# Side-chain changes in a nanobody designed against an AlpA family regulator

The target was an AlpA family transcriptional regulator from Hyphomicrobiales, and the sequence used may represent a single domain of the protein.

Target sequence: MPDQAHLLRLPVVLARTGLSRSQLYRLVAAGRFPRPVGLGGTAAKAWSSAAVSEWIRDQLQSAESARL

Starting nanobody (VHH): EVQLVESGGGLVQPGGSLRLSCAASGFRDSIYDMAWFRQAPGKEREFVAESEGPNNIEYGASVVGRFTMSRDDSKNTVYLQMNSLRAEDTAVYYCAAWVLDSSGRWRFYWGQGTLVTVSS

Co-folded model of the target and the binder:
């Protein structure tokens, strides 16, 4: 069972994915990384931990497929 | 349709200054986050500055102390004042923006870029 989803701020997302800020923003603009949500009536941005984990899993699976 | 148009690029001598502008259009509400990035030939695009309003501005380590970002929310415009310019500041400078849409999710947009050349 997956854990309950949490909201992640930018520094944690960068640390987990290994992306630079520029790389992450380019991927979001291209529709290839999850878009962040607005936090409850504020201008703050946050990402779903589940969506980020899914993206990471997809990247790892793509790398394994390229080896076959 | 969101559009970001940079202006103010050009040729400047080392030690000189330039002020870049970025005018934003094509959205219904105010822009929450604006940013500047740059890309030198043969290099990856590099973070320069990002603002979440007038009092929360983060700078890249290579420009801190020399560049100052400011916003004019009444005109949906951001500025980048670049002082003490060096040859390594030569790059195409891109404005960028995070825009919150009606679904409560952020979209990220890039401008077309303006060339800054620092050369003797």
């Amino acid at each position: 069972m997956p854990d309950q989803a949490h909201l992640l701020r930018l520094p944690v997302v960068l640390a987990r994915t290994g992306l630079s800020r520029s790389q992450l923003y380019r991927l979001v603009a291209a529709g290839r990384f999850p878009r962040p949500v607005g936090l409850g009536g504020t201008a703050a941005k946050a990402w779903s931990s589940a969506a980020v984990s899914e993206w990471i899993r997809d990247q790892l699976q793509s790398a394994e497929s390229a080896r076959l | 349709e969101v559009q970001l148009v940079e202006s103010g690029g050009g040729l400047v001598q080392p030690g000189g200054s330039l002020r870049l502008s970025c005018a934003a259009s094509g959205f219904r509400d105010s822009i929450y986050d604006m940013a500047w990035f740059r890309q030198a030939p043969g290099k990856e695009r590099e973070f320069v500055a990002e603002s979440e309003g007038p009092n929360n501005i983060e700078y890249g380590a290579s420009v801190v102390g020399r560049f100052t970002m400011s916003r004019d929310d009444s005109k949906n415009t951001v500025y980048l004042q670049m002082n003490s310019l060096r040859a390594e500041d030569t790059a195409v400078y891109y404005c960028a923006a995070w825009v919150l849409d009606s679904s409560g999710r952020w979209r990220f947009y890039w401008g077309q870029g303006t060339l800054v050349t620092v050369s003797s």

The site on the target combined a helical stretch, from Arg21 to Ala29, with loop residues lying mostly between Arg35 and Trp47. It offered positive charge at Arg21, Arg26, Arg35 and Lys45, and aromatic or nonpolar surface at Tyr25, Val28, Pro36, Val37 and Trp47. Residues are numbered sequentially along each chain, without an antibody numbering scheme. All structures and outcomes were predicted by a model, and real binding may differ.

Each candidate was made from, and compared with, the working design, meaning the best design obtained up to that point.

## CDR1 and CDR2 around target Lys45

Candidate 1 combined Y32W in CDR1 with E52F in CDR2 and was inferior by the score, so it was not kept. Binder Tyr32 had made no consistent contact, whereas the tryptophan rested against target Ala43. Binder Glu52 had only grazed target Lys45, and the phenylalanine did little more than brush Lys45 and Arg21. Elsewhere, binder Asp101 lost its salt bridge to target Arg35, and binder Arg105 no longer lay against target Arg35 and Val37. These CDR3 losses may have outweighed the new contact.

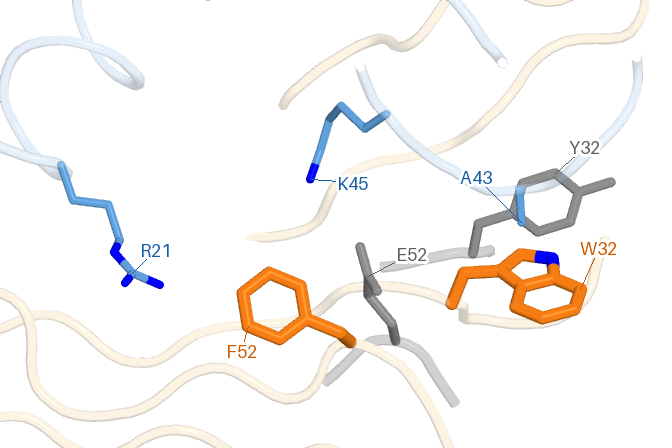
Y32W and E52F near target Arg21, Ala43 and Lys45, with old side chains in gray, new ones in orange and target residues in blue. These views use one predicted model apiece and draw its polar contacts as dashes; the text goes by what most predictions agree on, which may be fewer bonds.

Candidate 2, D33Q in CDR1, was predicted to weaken binding greatly and was discarded. Binder Asp33 had formed a salt bridge with target Lys45, and with glutamine in its place the nanobody could not be positioned reliably. An amide can form hydrogen bonds but carries no charge, which suggested that the ion pair mattered.

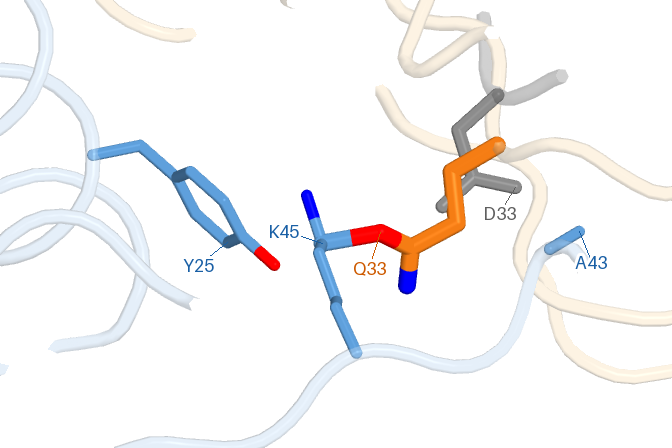
D33Q shown with target Tyr25, Ala43 and Lys45.

## CDR3 across target Tyr25 and the Pro36 loop

With W98E and F108I together, in candidate 3, predicted binding was sharply reduced, and the working design stayed as it was. Binder Trp98 had nestled among target Tyr25, Val28, Pro36, Lys45 and Trp47, while binder Phe108 leaned on the same tyrosine. No dependable complex emerged for the variant. Removing aromatic cover from this largely nonpolar patch was a plausible cause, although the share of each change was unknown.

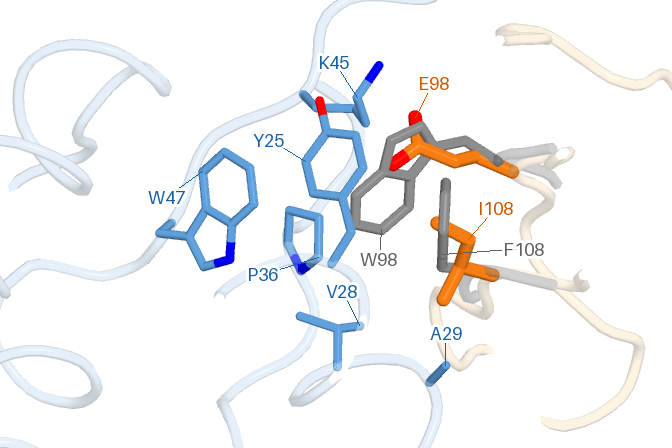
W98E and F108I laid onto the working design's pose, with target Tyr25, Val28, Pro36 and Trp47.

The single change W106E, candidate 4, was predicted to be highly damaging and was dropped. Binder Trp106 had made a main-chain hydrogen bond with the backbone of target Pro36 and had lain against target Pro36, Val37, Gly38, Ala43 and Lys45. With glutamate, the binding orientation became uncertain. Glutamate has the same backbone groups, so the likelier problem was the exchange of a broad indole ring for a small, strongly hydrated carboxylate.

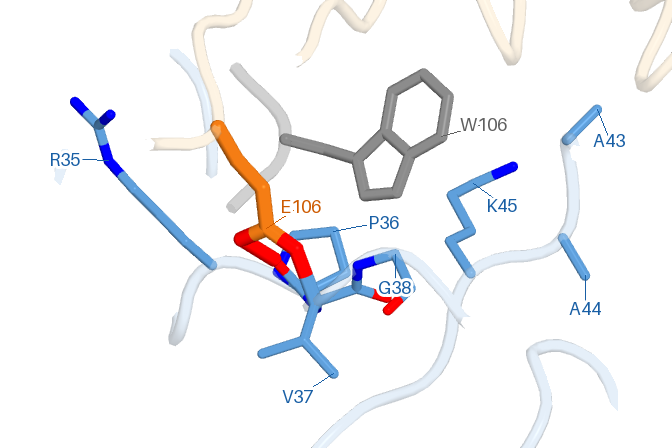
W106E beside target Arg35 to Gly38 and Ala43 to Lys45.

Candidate 5 carried G104N, and predicted affinity increased. Binder Gly104 had been linked to target Gly38 by a hydrogen bond between the two backbones. Asparagine preserved that bond, added a side-chain hydrogen bond to the Gly38 backbone and fitted closely against the residue. A glycine leaves the target's main chain accessible, which probably suited the short amide.

Further away, binder Glu50 gained a salt bridge to target Lys45, binder Glu52 met target Ala43, and binder Trp106 formed a hydrogen bond to the backbone of target Val37. The positive charges of binder Arg105 and target Arg35 were also no longer close. G104N entered the working design.

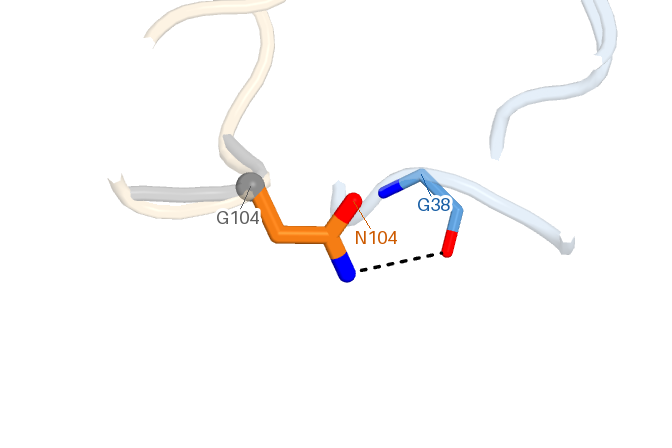
G104N next to target Gly38.

Candidate 6, F108E, was far inferior by the score and was set aside. The ring of binder Phe108 had rested on target Tyr25, but the glutamate variant gave no trustworthy arrangement of the two proteins. Because this change was made alone, it implicated position 108 directly, probably as a nonpolar contact where a charge was costly to bury.

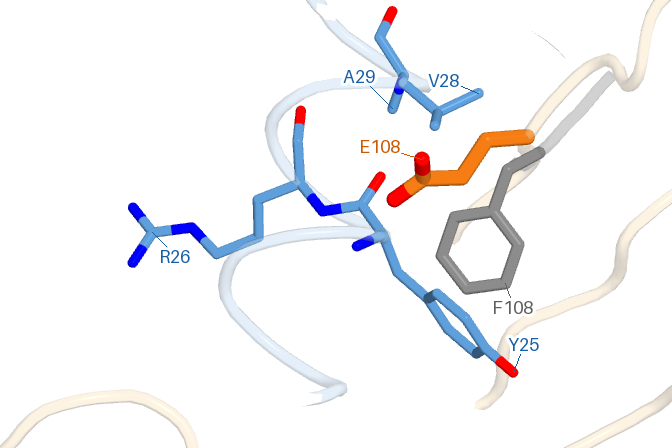
F108E superimposed on the working design's pose, near target Tyr25, Arg26, Val28 and Ala29.

## CDR residues facing target Arg21 and Arg35

Candidate 7 paired E52F with E58Q in CDR2, and predicted affinity decreased steeply. In the working design, binder Glu52 now formed a salt bridge with target Arg9 and touched target Ala43, while binder Glu58 paired with target Arg21. The variant lacked both carboxylates and could not be placed with confidence. Poorer charge complementarity with this basic surface was a reasonable explanation, and neither change was retained.

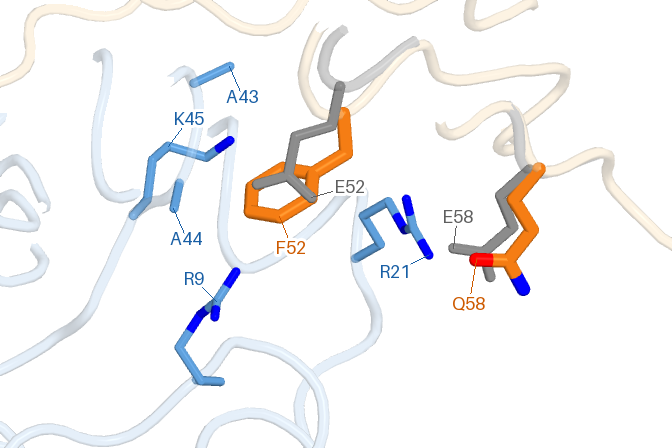
E52F and E58Q overlaid on the working design's pose, with target Arg9, Arg21, Ala43 and Lys45.

In candidate 8, I31L and R105Y were together predicted to strengthen binding, and both were carried forward. Binder Leu31 in CDR1 touched target Gly41 and Thr42, just as isoleucine had. Binder Arg105 had lain along target Arg35 and Val37, with a hydrogen bond to the Arg35 backbone. Tyrosine gave up that bond but extended the contact to target Pro36. A neutral ring can lie beside an arginine without repulsion, which may explain the gain, although a contribution from I31L could not be excluded.

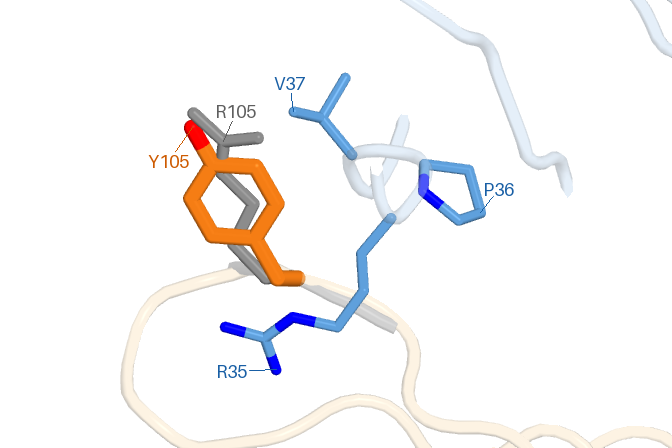
R105Y with target Arg35, Pro36 and Val37.

Candidate 9 introduced E58D along with the reversion Y105R, and predicted binding was reduced. The shorter binder Asp58 still formed a salt bridge with target Arg21. The restored binder Arg105 kept contact with target Arg35 but brought like charges together, and it lacked the tyrosine's contacts with target Pro36 and Val37. This agreed with a preference for tyrosine without isolating it. The working design kept Glu58 and Tyr105.

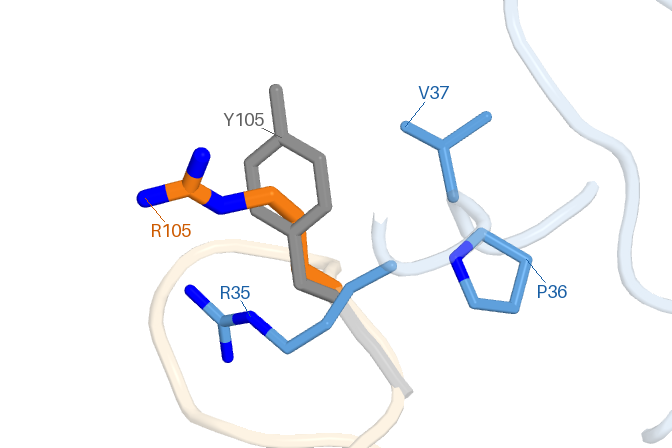
Y105R alongside target Arg35, Pro36 and Val37.

## Binder CDR1 and the CDR3 tryptophans

D33E, candidate 10, was predicted to weaken binding substantially and was not adopted. Like aspartate, binder Glu33 formed a salt bridge with target Lys45. Elsewhere, binder Phe108 gained contact with target Ala29, and binder Leu31 parted from target Gly41. These small shifts did not account for so large a loss. Taken with D33Q, the result suggested that both charge and side-chain length mattered here.

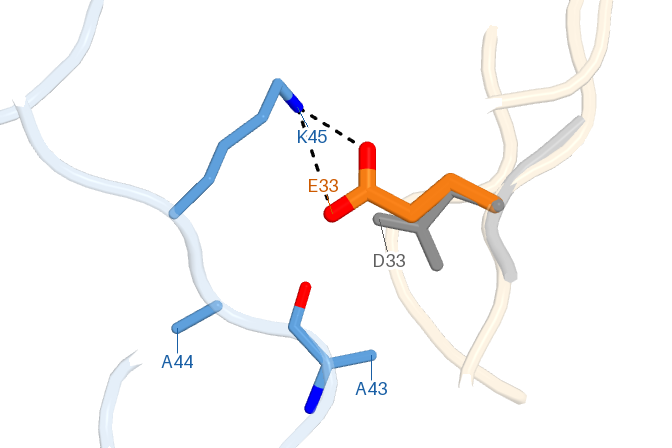
D33E near target Ala43, Ala44 and Lys45.

Candidate 11 combined D33F with W106E and was markedly inferior by the score, leaving the working design unaltered. The changes removed the carboxylate paired with target Lys45 and the indole spread over the target's Pro36 loop, where binder Trp106 had by then also formed a hydrogen bond to the backbone of target Ala44. The model found no reliable binding mode. Given the earlier single changes at these positions, either loss might have sufficed.

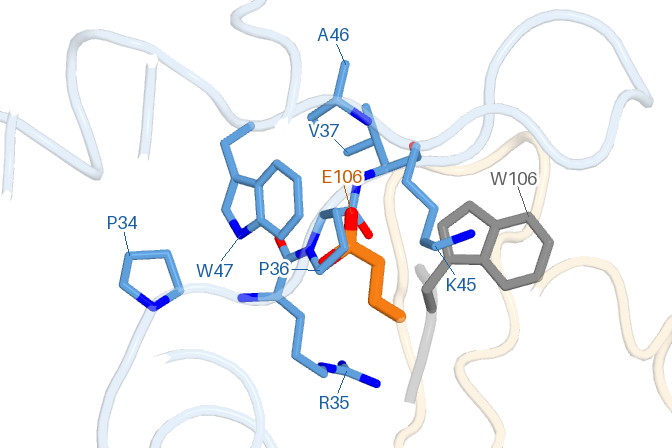
W106E laid onto the working design's pose, with target Pro34 to Val37 and Lys45 to Trp47.

For candidate 12, bearing L31F and W98F, predicted affinity decreased greatly, and the pair was rejected. Binder Phe31 touched target Ala43 in place of Gly41 and Thr42. Binder Phe98 still met target Tyr25, Val28 and Lys45 but no longer reached Pro36 or Trp47, while binder Phe108 picked up target Ala29. The smaller ring may have underfilled the tryptophan's site, though L31F could also have contributed.

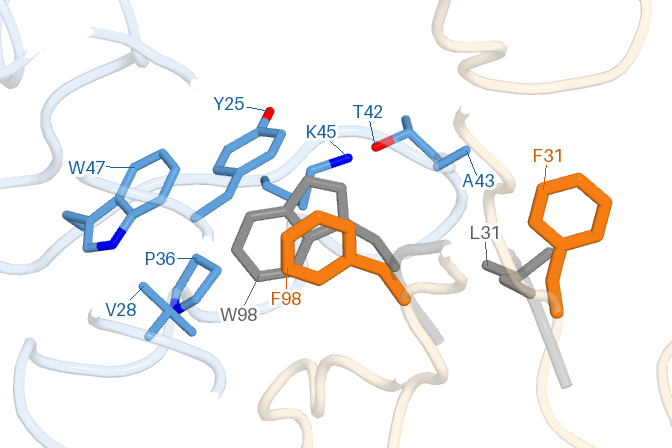
L31F and W98F among target Tyr25, Val28, Pro36, Thr42, Ala43, Lys45 and Trp47.

## CDR2 and CDR3 beside target Tyr25 and Arg35

Candidate 13, with G53S and R107N, was superior by the score and became the working design. Binder position 53 made no persistent target contact as either glycine or serine. Binder Arg107 had pressed against target Arg35 despite their shared charge, whereas asparagine formed a hydrogen bond with it. Binder Glu52 also gained a hydrogen bond to the backbone of target Ala44. Replacing repulsion with a polar bond was a plausible reason, but an indirect effect of the serine on neighbouring Glu52 remained possible.

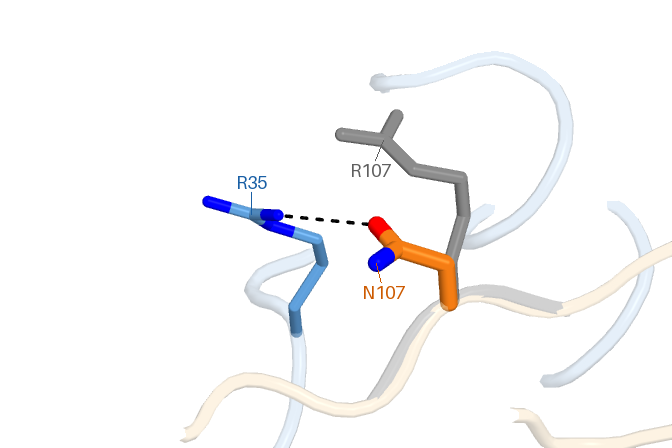
R107N beside target Arg35.

E50W and L100E, combined in candidate 14, were predicted to be severely damaging and were not kept. Binder Glu50 had formed salt bridges with target Arg21 and Lys45, and had both touched and hydrogen-bonded to target Tyr25. Binder Leu100 had only skimmed target Gly38. The variant's placement was uncertain. A bulky neutral ring seemed poorly suited to the polar network at position 50, although neither change was tested alone.

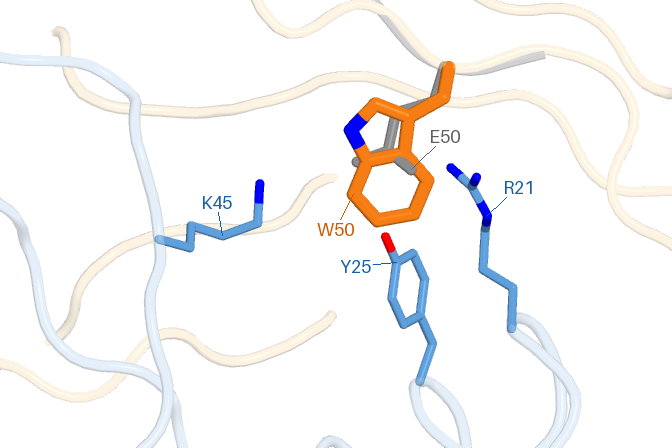
E50W superimposed on the working design's pose, with target Arg21, Tyr25 and Lys45.

Candidate 15 joined W98F with L100F, and predicted binding was again much reduced. Binder Phe98 retained target Tyr25, Pro36 and Lys45 but lost Val28 and Trp47. Binder Phe100 sat more firmly on target Gly38 than leucine had, while binder Asn104 lost its side-chain hydrogen bond and close fit there. Binder Glu52 gained a salt bridge to target Arg9. Both W98F candidates had thus lost target Trp47, hinting that the reach of the indole was important. The working design was retained.

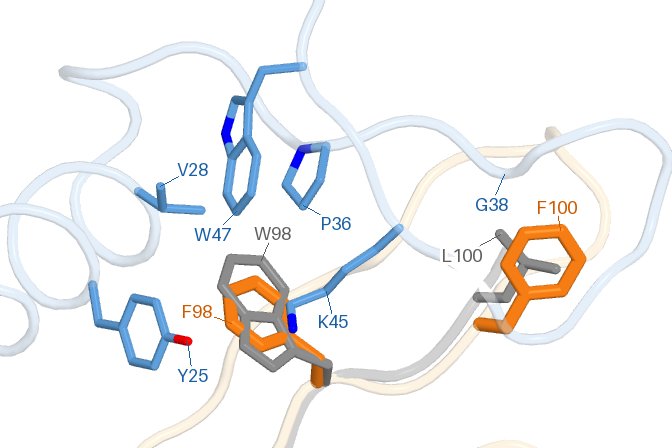
W98F and L100F with target Tyr25, Val28, Pro36, Gly38, Lys45 and Trp47.

In candidate 16, N107D and F108Q were predicted to weaken binding considerably, and both were discarded. Binder Asp107 replaced the hydrogen bond to target Arg35 with a salt bridge, and binder Gln108 stayed against target Tyr25. Binder Trp98 gained a hydrogen bond to that tyrosine, and binder Trp106 settled against target Ala44. Binder Glu52 exchanged its bond to the Ala44 backbone for a salt bridge with target Arg9, while binder Glu44 lost a hydrogen bond to target Gln23. The contacts alone did not explain the outcome, but a polar amide may have been a poor substitute for the phenyl ring.

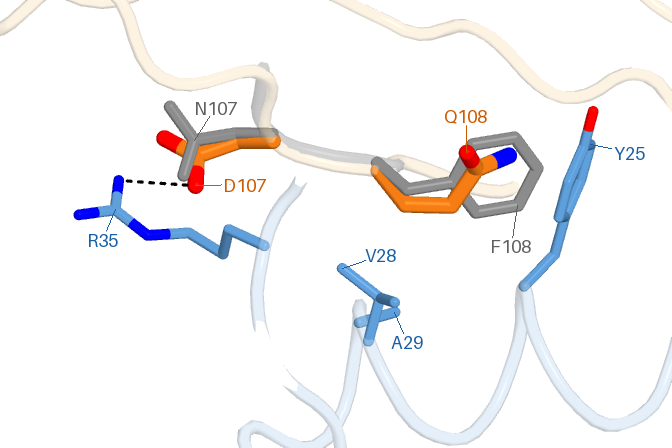
N107D and F108Q near target Tyr25, Val28, Ala29 and Arg35.

Candidate 17, N107Q with F108H, was inferior by the score and was not adopted. The longer binder Gln107 lost the hydrogen bond to target Arg35 and made only glancing contact with target Val28, Ala29 and Arg35. Binder His108 remained on target Tyr25 and also reached Ala29, while binder Glu52 lost its bond to the backbone of target Ala44. The missing hydrogen bonds, the more polar ring, or both could have been responsible.

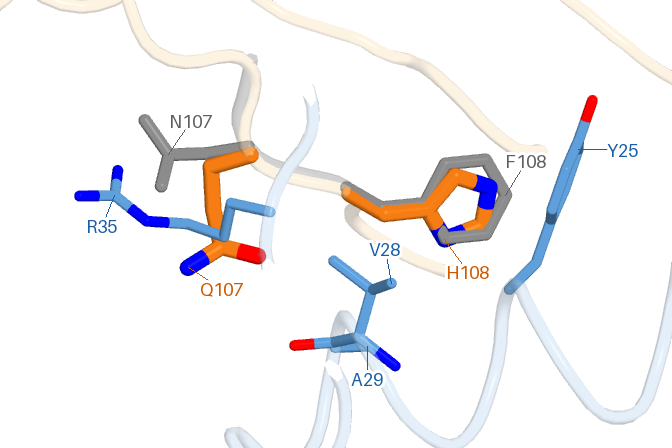
N107Q and F108H shown with target Tyr25, Val28, Ala29 and Arg35.

## The whole interface

The best design overall was candidate 13, which carried I31L, G53S, G104N, R105Y and R107N. It was far superior to the starting nanobody by the score, and its interface was predicted with confidence.

Final sequence: EVQLVESGGGLVQPGGSLRLSCAASGFRDSLYDMAWFRQAPGKEREFVAESESPNNIEYGASVVGRFTMSRDDSKNTVYLQMNSLRAEDTAVYYCAAWVLDSSNYWNFYWGQGTLVTVSS

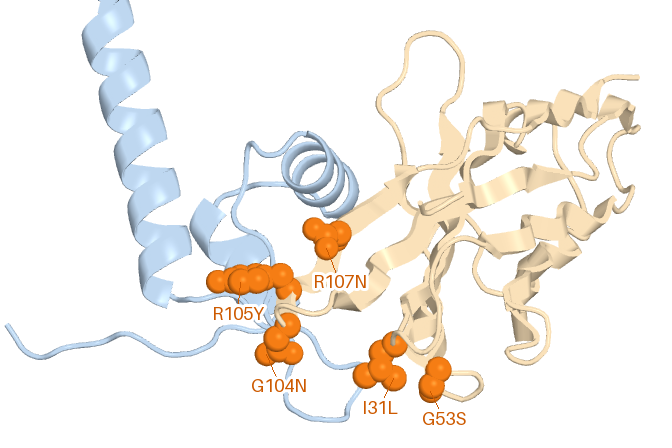
The final complex, with the target in pale blue, the binder in pale orange and the side chains that differ from the start as orange spheres.

The predictions favored a binder with an aromatic core in CDR3: Trp98 on the patch formed by target Tyr25, Val28, Pro36 and Trp47, Trp106 along the target's Pro36 loop, and Phe108 against target Tyr25. Binder framework residues Phe37, Phe47 and Trp110 covered the target helix but were never varied. Acidic binder residues answered the target's positive charges, with a short Asp33 facing Lys45, Glu50 bridging Arg21 and Lys45, and Glu58 facing Arg21.

Along the target loop from Arg35 to Gly38, the predictions favored neutral binder side chains: a short amide at 104 to bond with the backbone, an aromatic ring at 105, and another short amide at 107. The evidence was most direct for binder positions 33, 104, 106 and 108, each of which was changed alone. The models argued against placing arginines beside target Arg35, neutralizing the binder's paired acids, lengthening its Asp33, or making its core aromatics smaller or more polar, even when the variant gained contacts elsewhere.